Mutating a nanobody against a TfoX N-terminal domain

The starting design is a 124-residue nanobody (VHH) aimed at a TfoX N-terminal domain-containing protein from unclassified Chloroflexota. The structures and binding effects here all come from computation, and none has been measured.

Target sequence: MPYNLNLAQRIREILGVRSGLIEKKMFGGVGFLINGNMSCGVLGNDLIVRVGPDRNVSALSQAFAMPFLAPGGKPMAGWVLVALEGLQNDQDLQRWVEQGNEYAQSLPEKK

Starting nanobody: QVQLVESGGGLVQAGGSLRLSCAASGRTSSIEKMGWFRQAPGKEREFVAAIIFILDETYYADSVKGRFTISRDNAKNTVYLQMNSLKPEDTAVYYCAAIARVSGSRIYNYTTYWGQGTQVTVSS

Co-folded model of the target and the binder:
């Protein structure tokens, strides 16, 4: 299995039906896009969340959050990975998913 | 596997200082973040401080900012928590945690390791 299918289903349940929501496959995972902008997704066993650059420091202060690294190993500001251990509580997962949704909705629509 | 061993806890009067250590052994090159959590009797475990290795950045809970400092010694795979201006409210078991990448064939798979805990007691 390239990624955690149960985590992906939990994200779908939080997102529900909403305008502009698209699910797309990606390297070893799945992404959830709002109006063409990445909000969050699953990579392997981790949640990936686009919290945006203004929330980067506060997100990385969270217990199970790690910086997301671009190919070549450079940190991408505003993108975090959250380890599965920090997502066992549905409320914690919901708070992360909502941050990604808020940031994605703040961006201009992509086609 | 990663093993974490805490040390440095004890009894101290309010206003005093303690320095906690957390020594990591095993597959330590896979560790990307280390931190401290604490748990007081009857309370949930709470975040205290963390350091993310690749960013060389430190993070603190609001309740300890300005009083506690996390640091590391890369040569010994050891993380420290310097606790100054201690208050009775800081009384807890302090746990070290490490987030490590379990990669090989899976690039995005983090797991967390925990130490056994060390007691810190701050008397009035």
């Amino acid at each position: 299995m390239p990624y955690n299918l149960n985590l992906a289903q939990r994200i779908r349940e939080i997102l529900g039906v909403r305008s502009g929501l698209i699910e797309k496959k990606m390297f070893g995972g799945v992404g959830f896009l709002i109006n063409g902008n990445m909000s969050c997704g699953v990579l392997g066993n981790d949640l990936i969340v686009r919290v945006g650059p203004d929330r980067n420091v506060s997100a990385l202060s969270q217990a199970f959050a790690m910086p997301f690294l671009a190919p070549g190993g450079k940190p991408m500001a505003g993108w975090v990975l959250v380890a599965l251990e920090g997502l066992q509580n549905d409320q914690d997962l919901q708070r992360w998913v909502e941050q990604g949704n808020e940031y994605a909705q703040s961006l201009p629509e992509k086609k | 596997q990663v093993q974490l061993v805490e040390s440095g806890g004890g009894l101290v009067q309010a206003g005093g200082s303690l320095r906690l250590s957390c020594a990591a052994s095993g597959r330590t090159s896979s560790i990307e973040k280390m931190g401290w959590f604490r748990q007081a009797p009857g309370k949930e475990r709470e975040f205290v401080a963390a350091i993310i290795f690749i960013l060389d950045e430190t993070y603190y809970a609001d309740s300890v900012k300005g009083r506690f400092t996390i640091s590391r010694d890369n040569a010994k795979n050891t993380v420290y928590l310097q606790m100054n201006s201690l208050k009775p409210e800081d009384t807890a078991v302090y746990y070290c945690a490490a987030i490590a990448r379990v990669s090989g064939s899976r690039i995005y798979n983090y797991t967390t390791y925990w130490g056994q805990g060390t007691q810190v007691t701050v008397s009035s």

Numbering runs sequentially along each chain, without an antibody scheme. All mutations are in the binder, and target residues are labelled as such.

The nanobody sits over the target's stretch from Leu60 to Pro67. Lys33 in CDR1 hydrogen-bonds to the backbone there, while CDR2 covers target Val57, Leu60, Ser61, Pro67, Leu69 and Pro75. CDR3 lies against target Phe64 and Met66 and makes backbone hydrogen bonds with target Asn45 and Asp46. Framework residues Phe37 and Trp114 join in, at target Ala63 and Phe64 respectively. Each step is compared with the parent, meaning the best design so far.

1. I'd call Thr112Val a winner for predicted binding. This CDR3 threonine packs against target Phe64 and hydrogen-bonds to target Glu85. Valine keeps the packing and bonds to Glu85 through its backbone. Swapping a hydroxyl for a methyl probably suits the aromatic neighbour, and Val112 joins the parent.

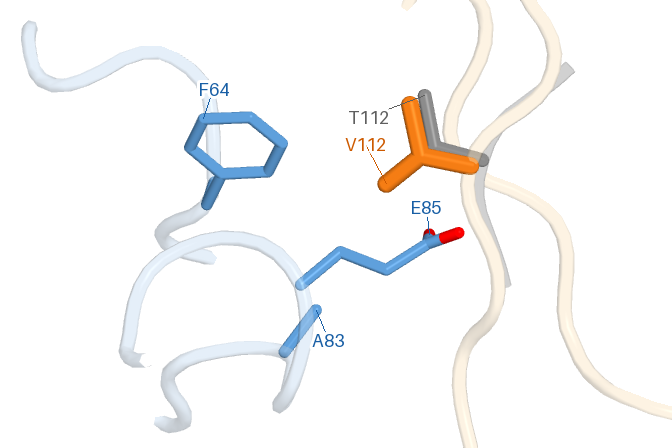
Thr112Val beside target Phe64, Ala83 and Glu85, with the old side chain gray, the new one orange and target residues blue. Only one of the repeated predictions is pictured each time, with dashes for its possible hydrogen bonds; the description keeps to bonds found in a majority of the models.

2. With Leu55Phe + Asn109Thr installed, the nanobody is predicted to be a far inferior binder. In the parent, CDR2's Leu55 rests on target Pro67 and Pro75, while CDR3's Asn109 touches target Asn45 and bonds through its backbone to Asp46. The variant cannot be placed reliably, so its contacts offer no explanation.

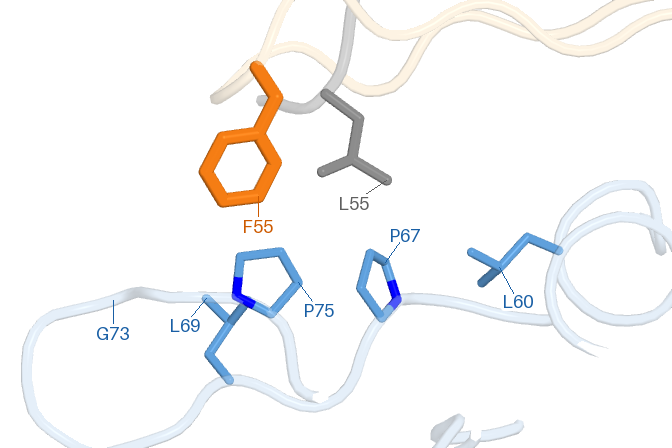
Leu55Phe with target Pro67, Leu69 and Pro75.

3. Against the parent, Ile52Tyr + Thr111Ser is predicted to give a much poorer binder. Ile52 in CDR2 packs on target Leu60 and Pro67. Tyrosine adds Met66 and hydrogen bonds to the target backbone at Leu60 and Ala65, but binder Leu55 loses its hold on the target prolines. CDR3 position 111 only grazes target Glu85 either way. I suspect the ring crowds CDR2, though the pair isn't separated.

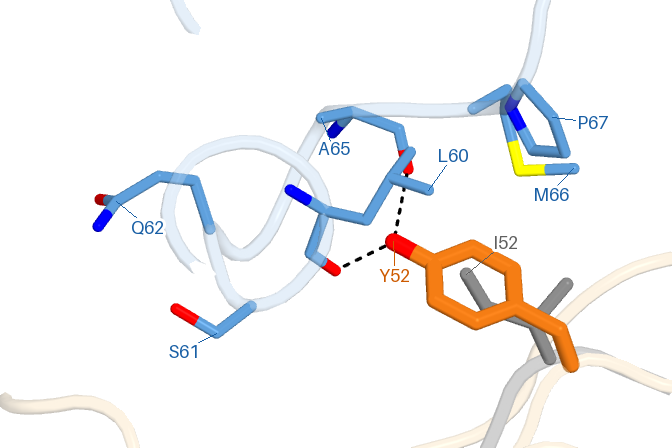
Ile52Tyr among target Leu60, Ala65, Met66 and Pro67.

4. The binder with Ile107Phe should, by the prediction, bind about as tightly as the parent. This CDR3 isoleucine has no steady partner, and phenylalanine reaches target Met1. Chain ends are often mobile, which may make that contact worth little. Ile107 stays.

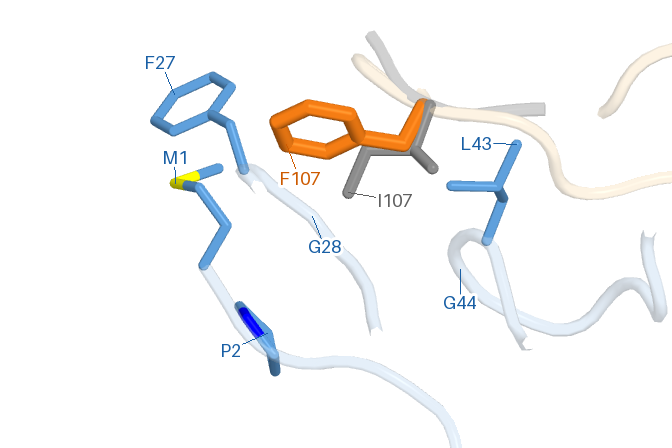
Ile107Phe near target Met1, Pro2 and Gly28.

5. For Ile107Pro + Thr111Asp, predicted affinity is compromised. Proline finds target Gly28, Leu43 and Gly44, while Asp111 loses threonine's faint touch on target Glu85. Proline could constrain the loop awkwardly, or aspartate could be repelled by Glu85, and this step can't distinguish the two.

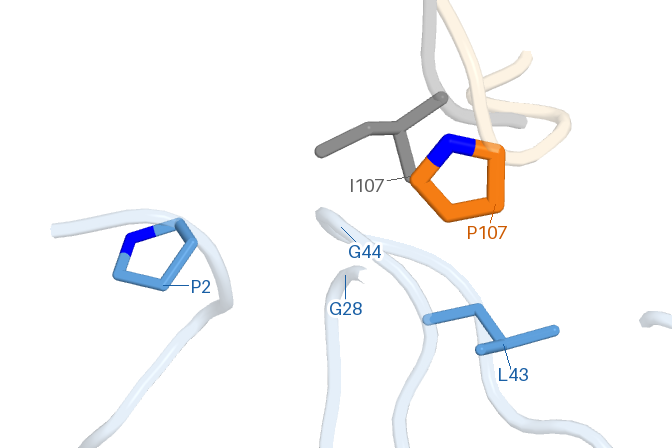
Ile107Pro beside target Gly28, Leu43 and Gly44.

6. There is reason to expect that Glu32Ala makes binding neither stronger nor weaker. The CDR1 glutamate only brushes target Met66, whereas alanine packs against it. Elsewhere, binder Tyr108 trades target Phe68 and Leu81 for Gly44, and binder Tyr110 picks up Leu81. The reshuffle apparently evens out, and Glu32 stays.

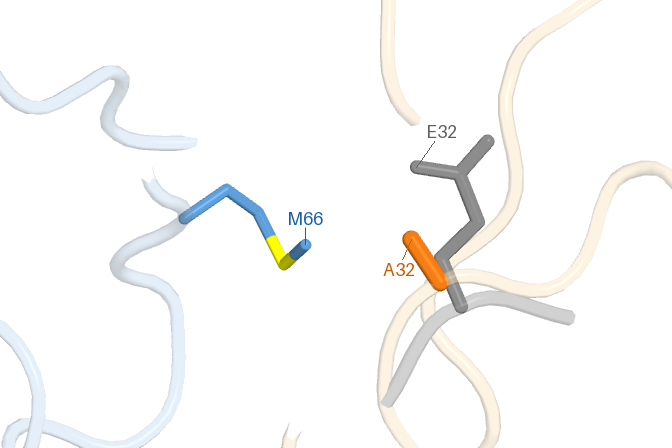
Glu32Ala next to target Met66.

7. I'd call Asn109Lys + Tyr110Asn a heavy loser for predicted binding. Lys109 barely reaches target Asn45 and Asp46, giving up asparagine's packing and backbone bond. Asn110 still hydrogen-bonds to Asp46 but lacks tyrosine's contact with target Met66. Uncovering that hydrophobic side chain may be part of the cost.

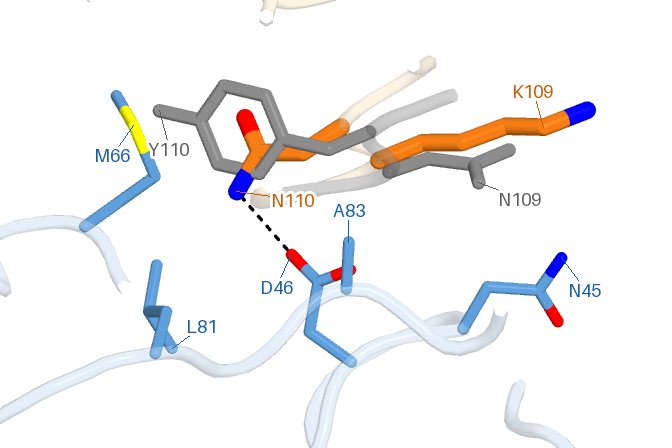
Asn109Lys + Tyr110Asn with target Asn45, Asp46 and Met66.

8. With Lys33Thr + Tyr110Phe installed, the expected result is a far weaker binder. No dependable pose emerges. The parent's Lys33 bonds to the target backbone at Gln62 and Ala65 and lies along Met66, and threonine is probably too short for that job. Phenylalanine could in principle keep Tyr110's backbone bond and packing, but it isn't tested alone.

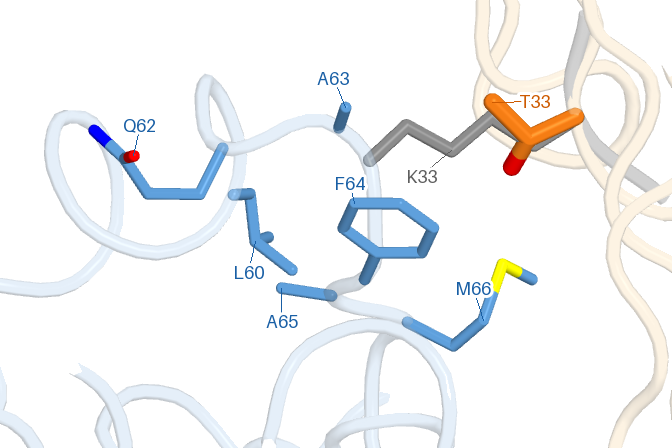
Lys33Thr overlaid on the parent's pose, near target Gln62, Ala65 and Met66.

9. Against the parent, Ile52Val + Ile107Tyr is predicted to leave a poorer binder. Valine, a carbon shorter, keeps target Pro67 but loses Leu60. Tyr107 gains target Pro2 and Gly28. Since an aromatic at 107 changes little in step 4, I lean toward the lost Leu60 packing as the cause.

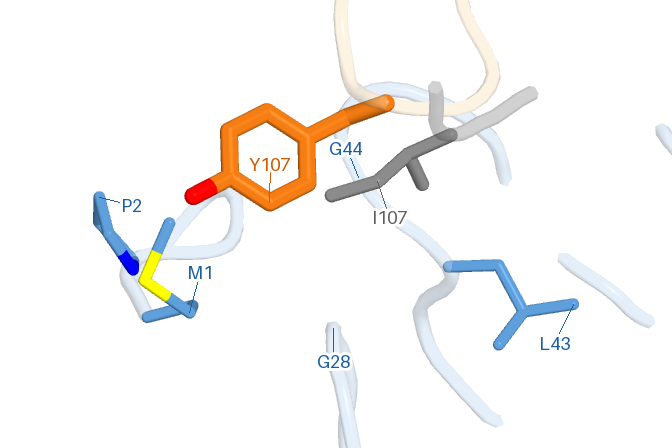
Ile107Tyr near target Pro2 and Gly28.

10. The binder with Tyr59Phe + Asn109Gly is expected to bind more tightly than the parent. Phe59 in CDR2 keeps target Leu60 and Ser61 but releases Val57. Gly109 largely gives up target Asn45 and Asp46, yet its neighbours rearrange. Binder Ile107 now meets target Tyr3 and Asn45, and Tyr110 takes over target Leu81 from Tyr108, which also leaves Phe68. Glycine's flexibility may let CDR3 settle, or shedding the hydroxyl may suit the helix around Leu60. Both mutations enter the parent, with the credit undivided.

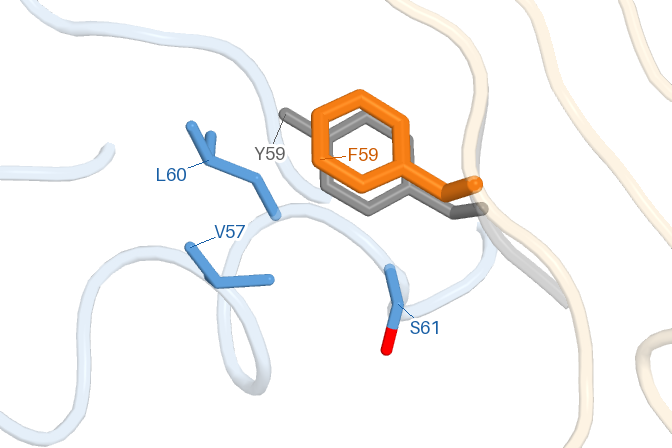
Tyr59Phe against target Val57, Leu60 and Ser61.

11. For Phe59Trp + Ile99Met, predicted affinity is severely compromised. The parent packs Phe59 against target Leu60 and Ser61, and CDR3's Ile99 against target Phe64 and Met66. The variant has no trustworthy pose. Both replacements are hydrophobic, so shape may be the problem at either site.

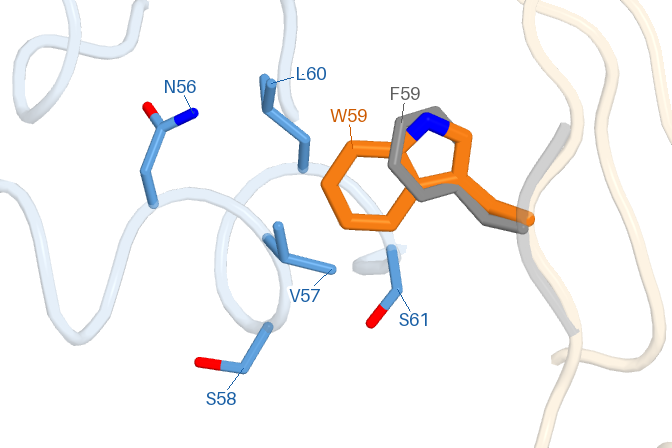
Phe59Trp overlaid on the parent's pose, beside target Val57, Leu60 and Ser61.

12. There is reason to expect that Ile107Phe + Tyr110Trp makes binding much weaker. Position 107 leaves target Pro2, Tyr3, Gly44 and Asn45 for Leu69, Ala70 and Pro71. Trp110 keeps target Met66 and Leu81, but the backbone bond to Asp46 passes to binder Gly109. Binder Tyr108 loses its bond to target Asn45, and Trp114 its bond to target Glu85. Together, the larger rings seem to displace CDR3.

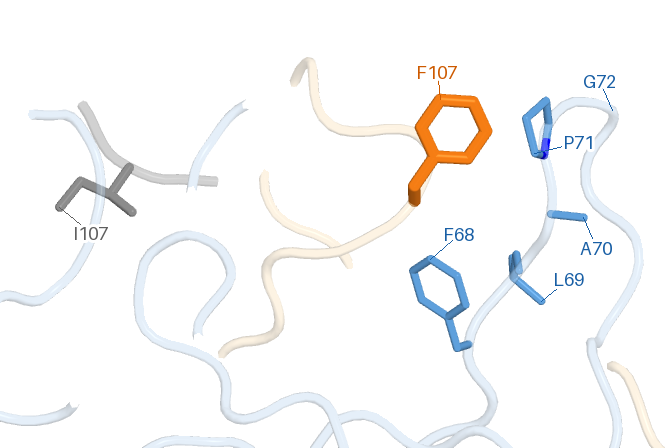
Ile107Phe near target Leu69, Ala70 and Pro71, with the parent overlaid on the new pose.

13. I'd call Gly109Arg + Tyr110Lys neutral for predicted binding. Arginine packs on target Asn45 and forms a salt bridge with Glu85, which glycine cannot do. Lys110 only skims tyrosine's target partners Asp46, Met66 and Leu81, and CDR2 loses some contact with target Leu60 and Ser61. The salt bridge may offset those losses. The parent is kept.

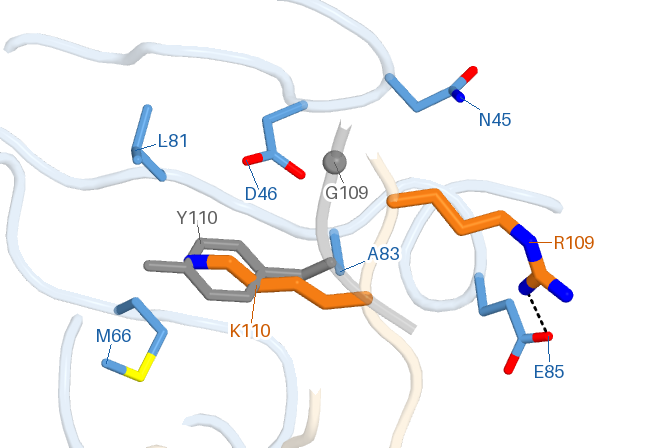
Gly109Arg + Tyr110Lys with target Asn45, Asp46, Met66, Leu81 and Glu85.

14. With only Lys33Arg installed, the nanobody is predicted to be a far inferior binder. It can no longer be placed with confidence, although the positive charge is conserved. Lysine's slim chain and compact amine presumably fit between target Met66 and the backbone of Gln62 and Ala65 in a way that the broad guanidinium cannot.

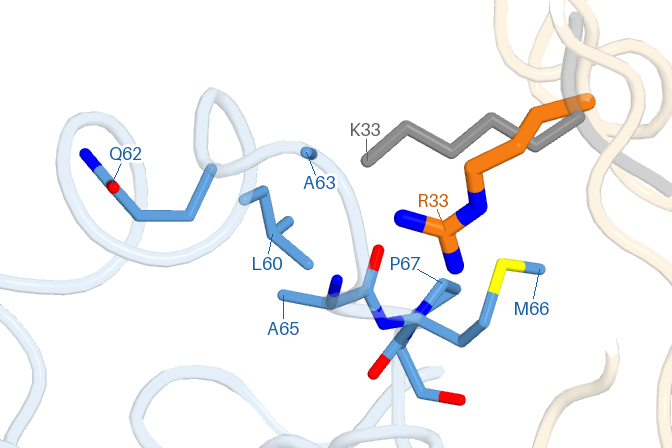
Lys33Arg overlaid on the parent's pose, near target Gln62, Ala65 and Met66.

15. Against the parent, Arg106Lys is predicted to leave binding essentially unchanged. This CDR3 arginine just grazes target Pro2, and lysine has no lasting contact. With so little at stake, the exchange seems harmless, and Arg106 stays.

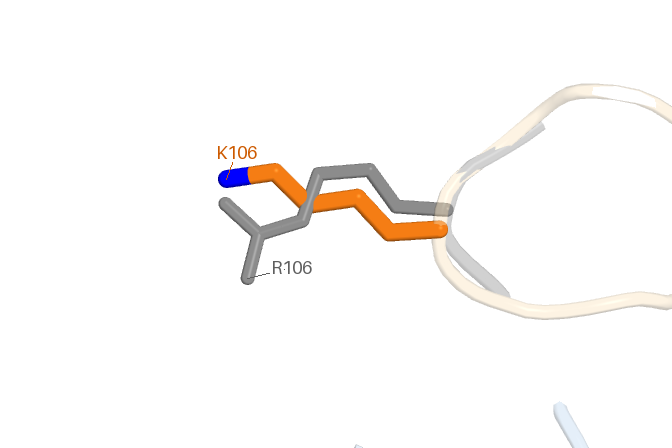
Arg106Lys, with no target residue close enough to draw.

16. The binder with Glu32Ser is expected to bind less tightly than the parent. Serine packs on target Met66, which glutamate hardly touches. Alanine does the same in step 6 without a penalty, albeit in an earlier parent, so the contacts don't explain this drop.

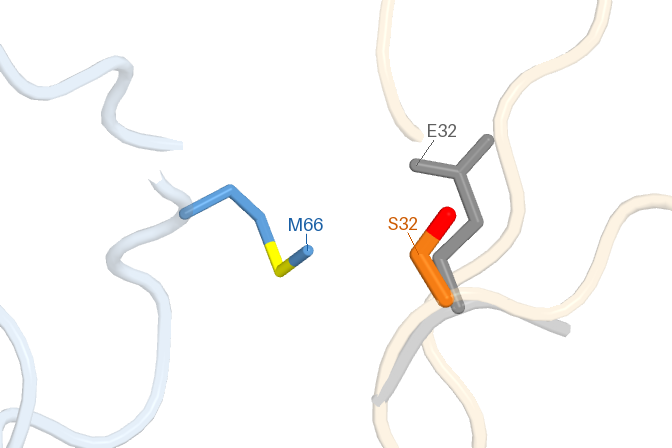
Glu32Ser next to target Met66.

17. For Phe59Asp + Arg106Ile, predicted affinity is badly compromised. No reliable pose is found. Arg106 contributes little contact, so my suspicion falls on replacing the ring over target Leu60 and Ser61 with a short carboxylate, which is costly to bury. The pair leaves that unproven.

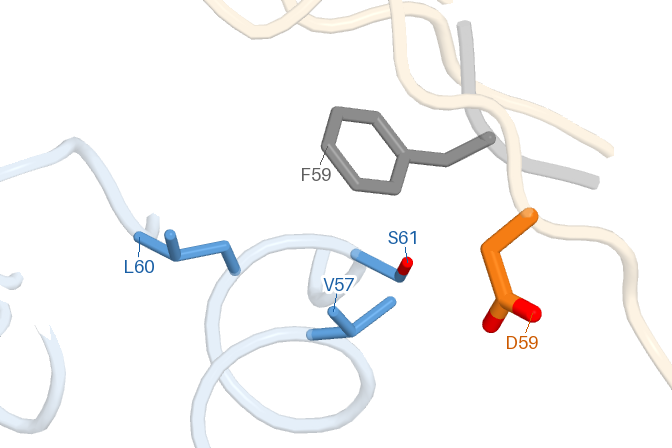
Phe59Asp overlaid on the parent's pose, beside target Val57, Leu60 and Ser61.

18. There is reason to expect that Leu55Ala makes binding weaker. Leucine spans target Pro67 and Pro75, while alanine loses the first and scarcely reaches the second. Binder Trp114 also drops its bond to target Glu85, as Val112 gains one. The prolines' nonpolar rings probably need more side chain than a methyl.

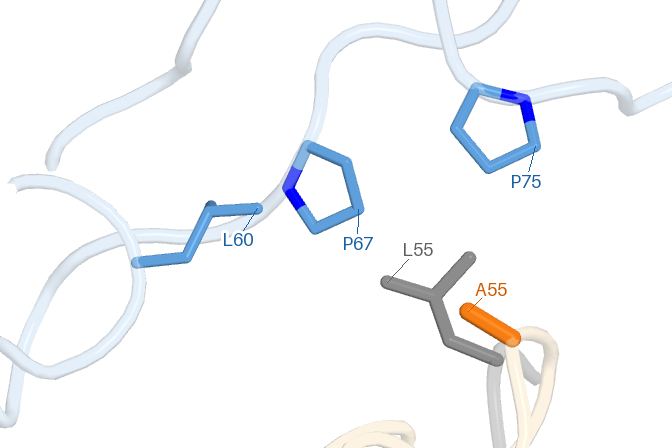
Leu55Ala with target Leu60, Pro67 and Pro75.

19. I'd call Ile52Phe + Tyr110Lys a big loser for predicted binding. The pose is too uncertain to show what becomes of Ile52's packing on target Leu60 and Pro67, or Tyr110's on Met66 and Leu81. A ring at 52 may be too bulky, as suspected in step 3, but Lys110 also lacks the Arg109 that accompanies it in step 13.

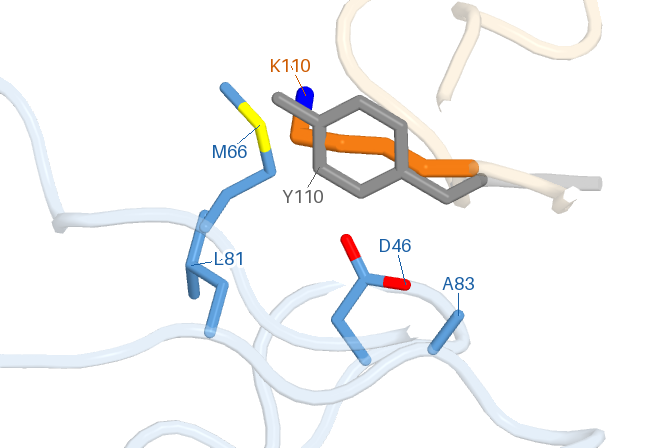
Tyr110Lys near target Asp46, Met66 and Leu81.

The best design overall comes from step 10 and carries Tyr59Phe + Asn109Gly + Thr112Val. It is predicted to bind far better than the start, with moderate confidence in the modelled interface.

Final nanobody: QVQLVESGGGLVQAGGSLRLSCAASGRTSSIEKMGWFRQAPGKEREFVAAIIFILDETFYADSVKGRFTISRDNAKNTVYLQMNSLKPEDTAVYYCAAIARVSGSRIYGYTVYWGQGTQVTVSS

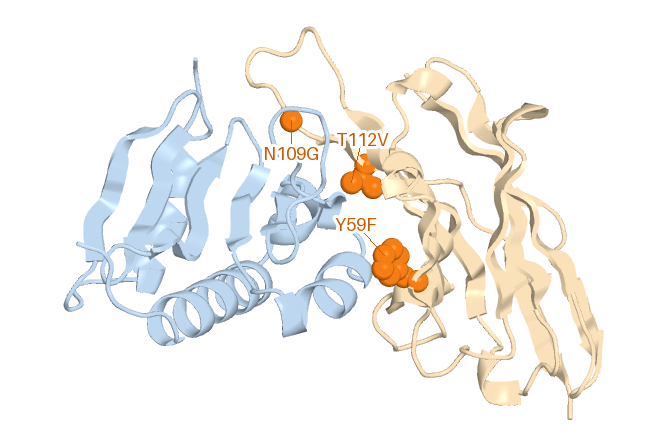
The whole final complex, with the target pale blue, the binder pale orange and the side chains that differ from the start as orange spheres.

For this target, the predictions favor closely fitted hydrophobic side chains around a lysine at binder position 33, which bonds to the target backbone at Gln62 and Ala65. In CDR2 they favor Ile52 on target Leu60 and Pro67, Leu55 across the target prolines, and Phe59 against the Leu60 helix. Target Phe64 is covered by binder Ile99, Val112 and Trp114, with valine preferred to threonine at 112. The favored CDR3 has Ile107 near the target's N-terminus, Gly109, and Tyr110 over target Met66 and Leu81, while backbone bonds at 108 and 110 hold target Asn45 and Asp46. Arg109 with Lys110 is a comparable alternative.

The predictions argue against arginine at 33, alanine at 55 and serine at 32. On the weaker evidence of paired mutations, they also disfavor resizing Ile52, putting tryptophan or aspartate at 59, and enlarging 107 and 110 together. Extra contacts alone, especially at the edge of the site, are no assurance of better predicted binding.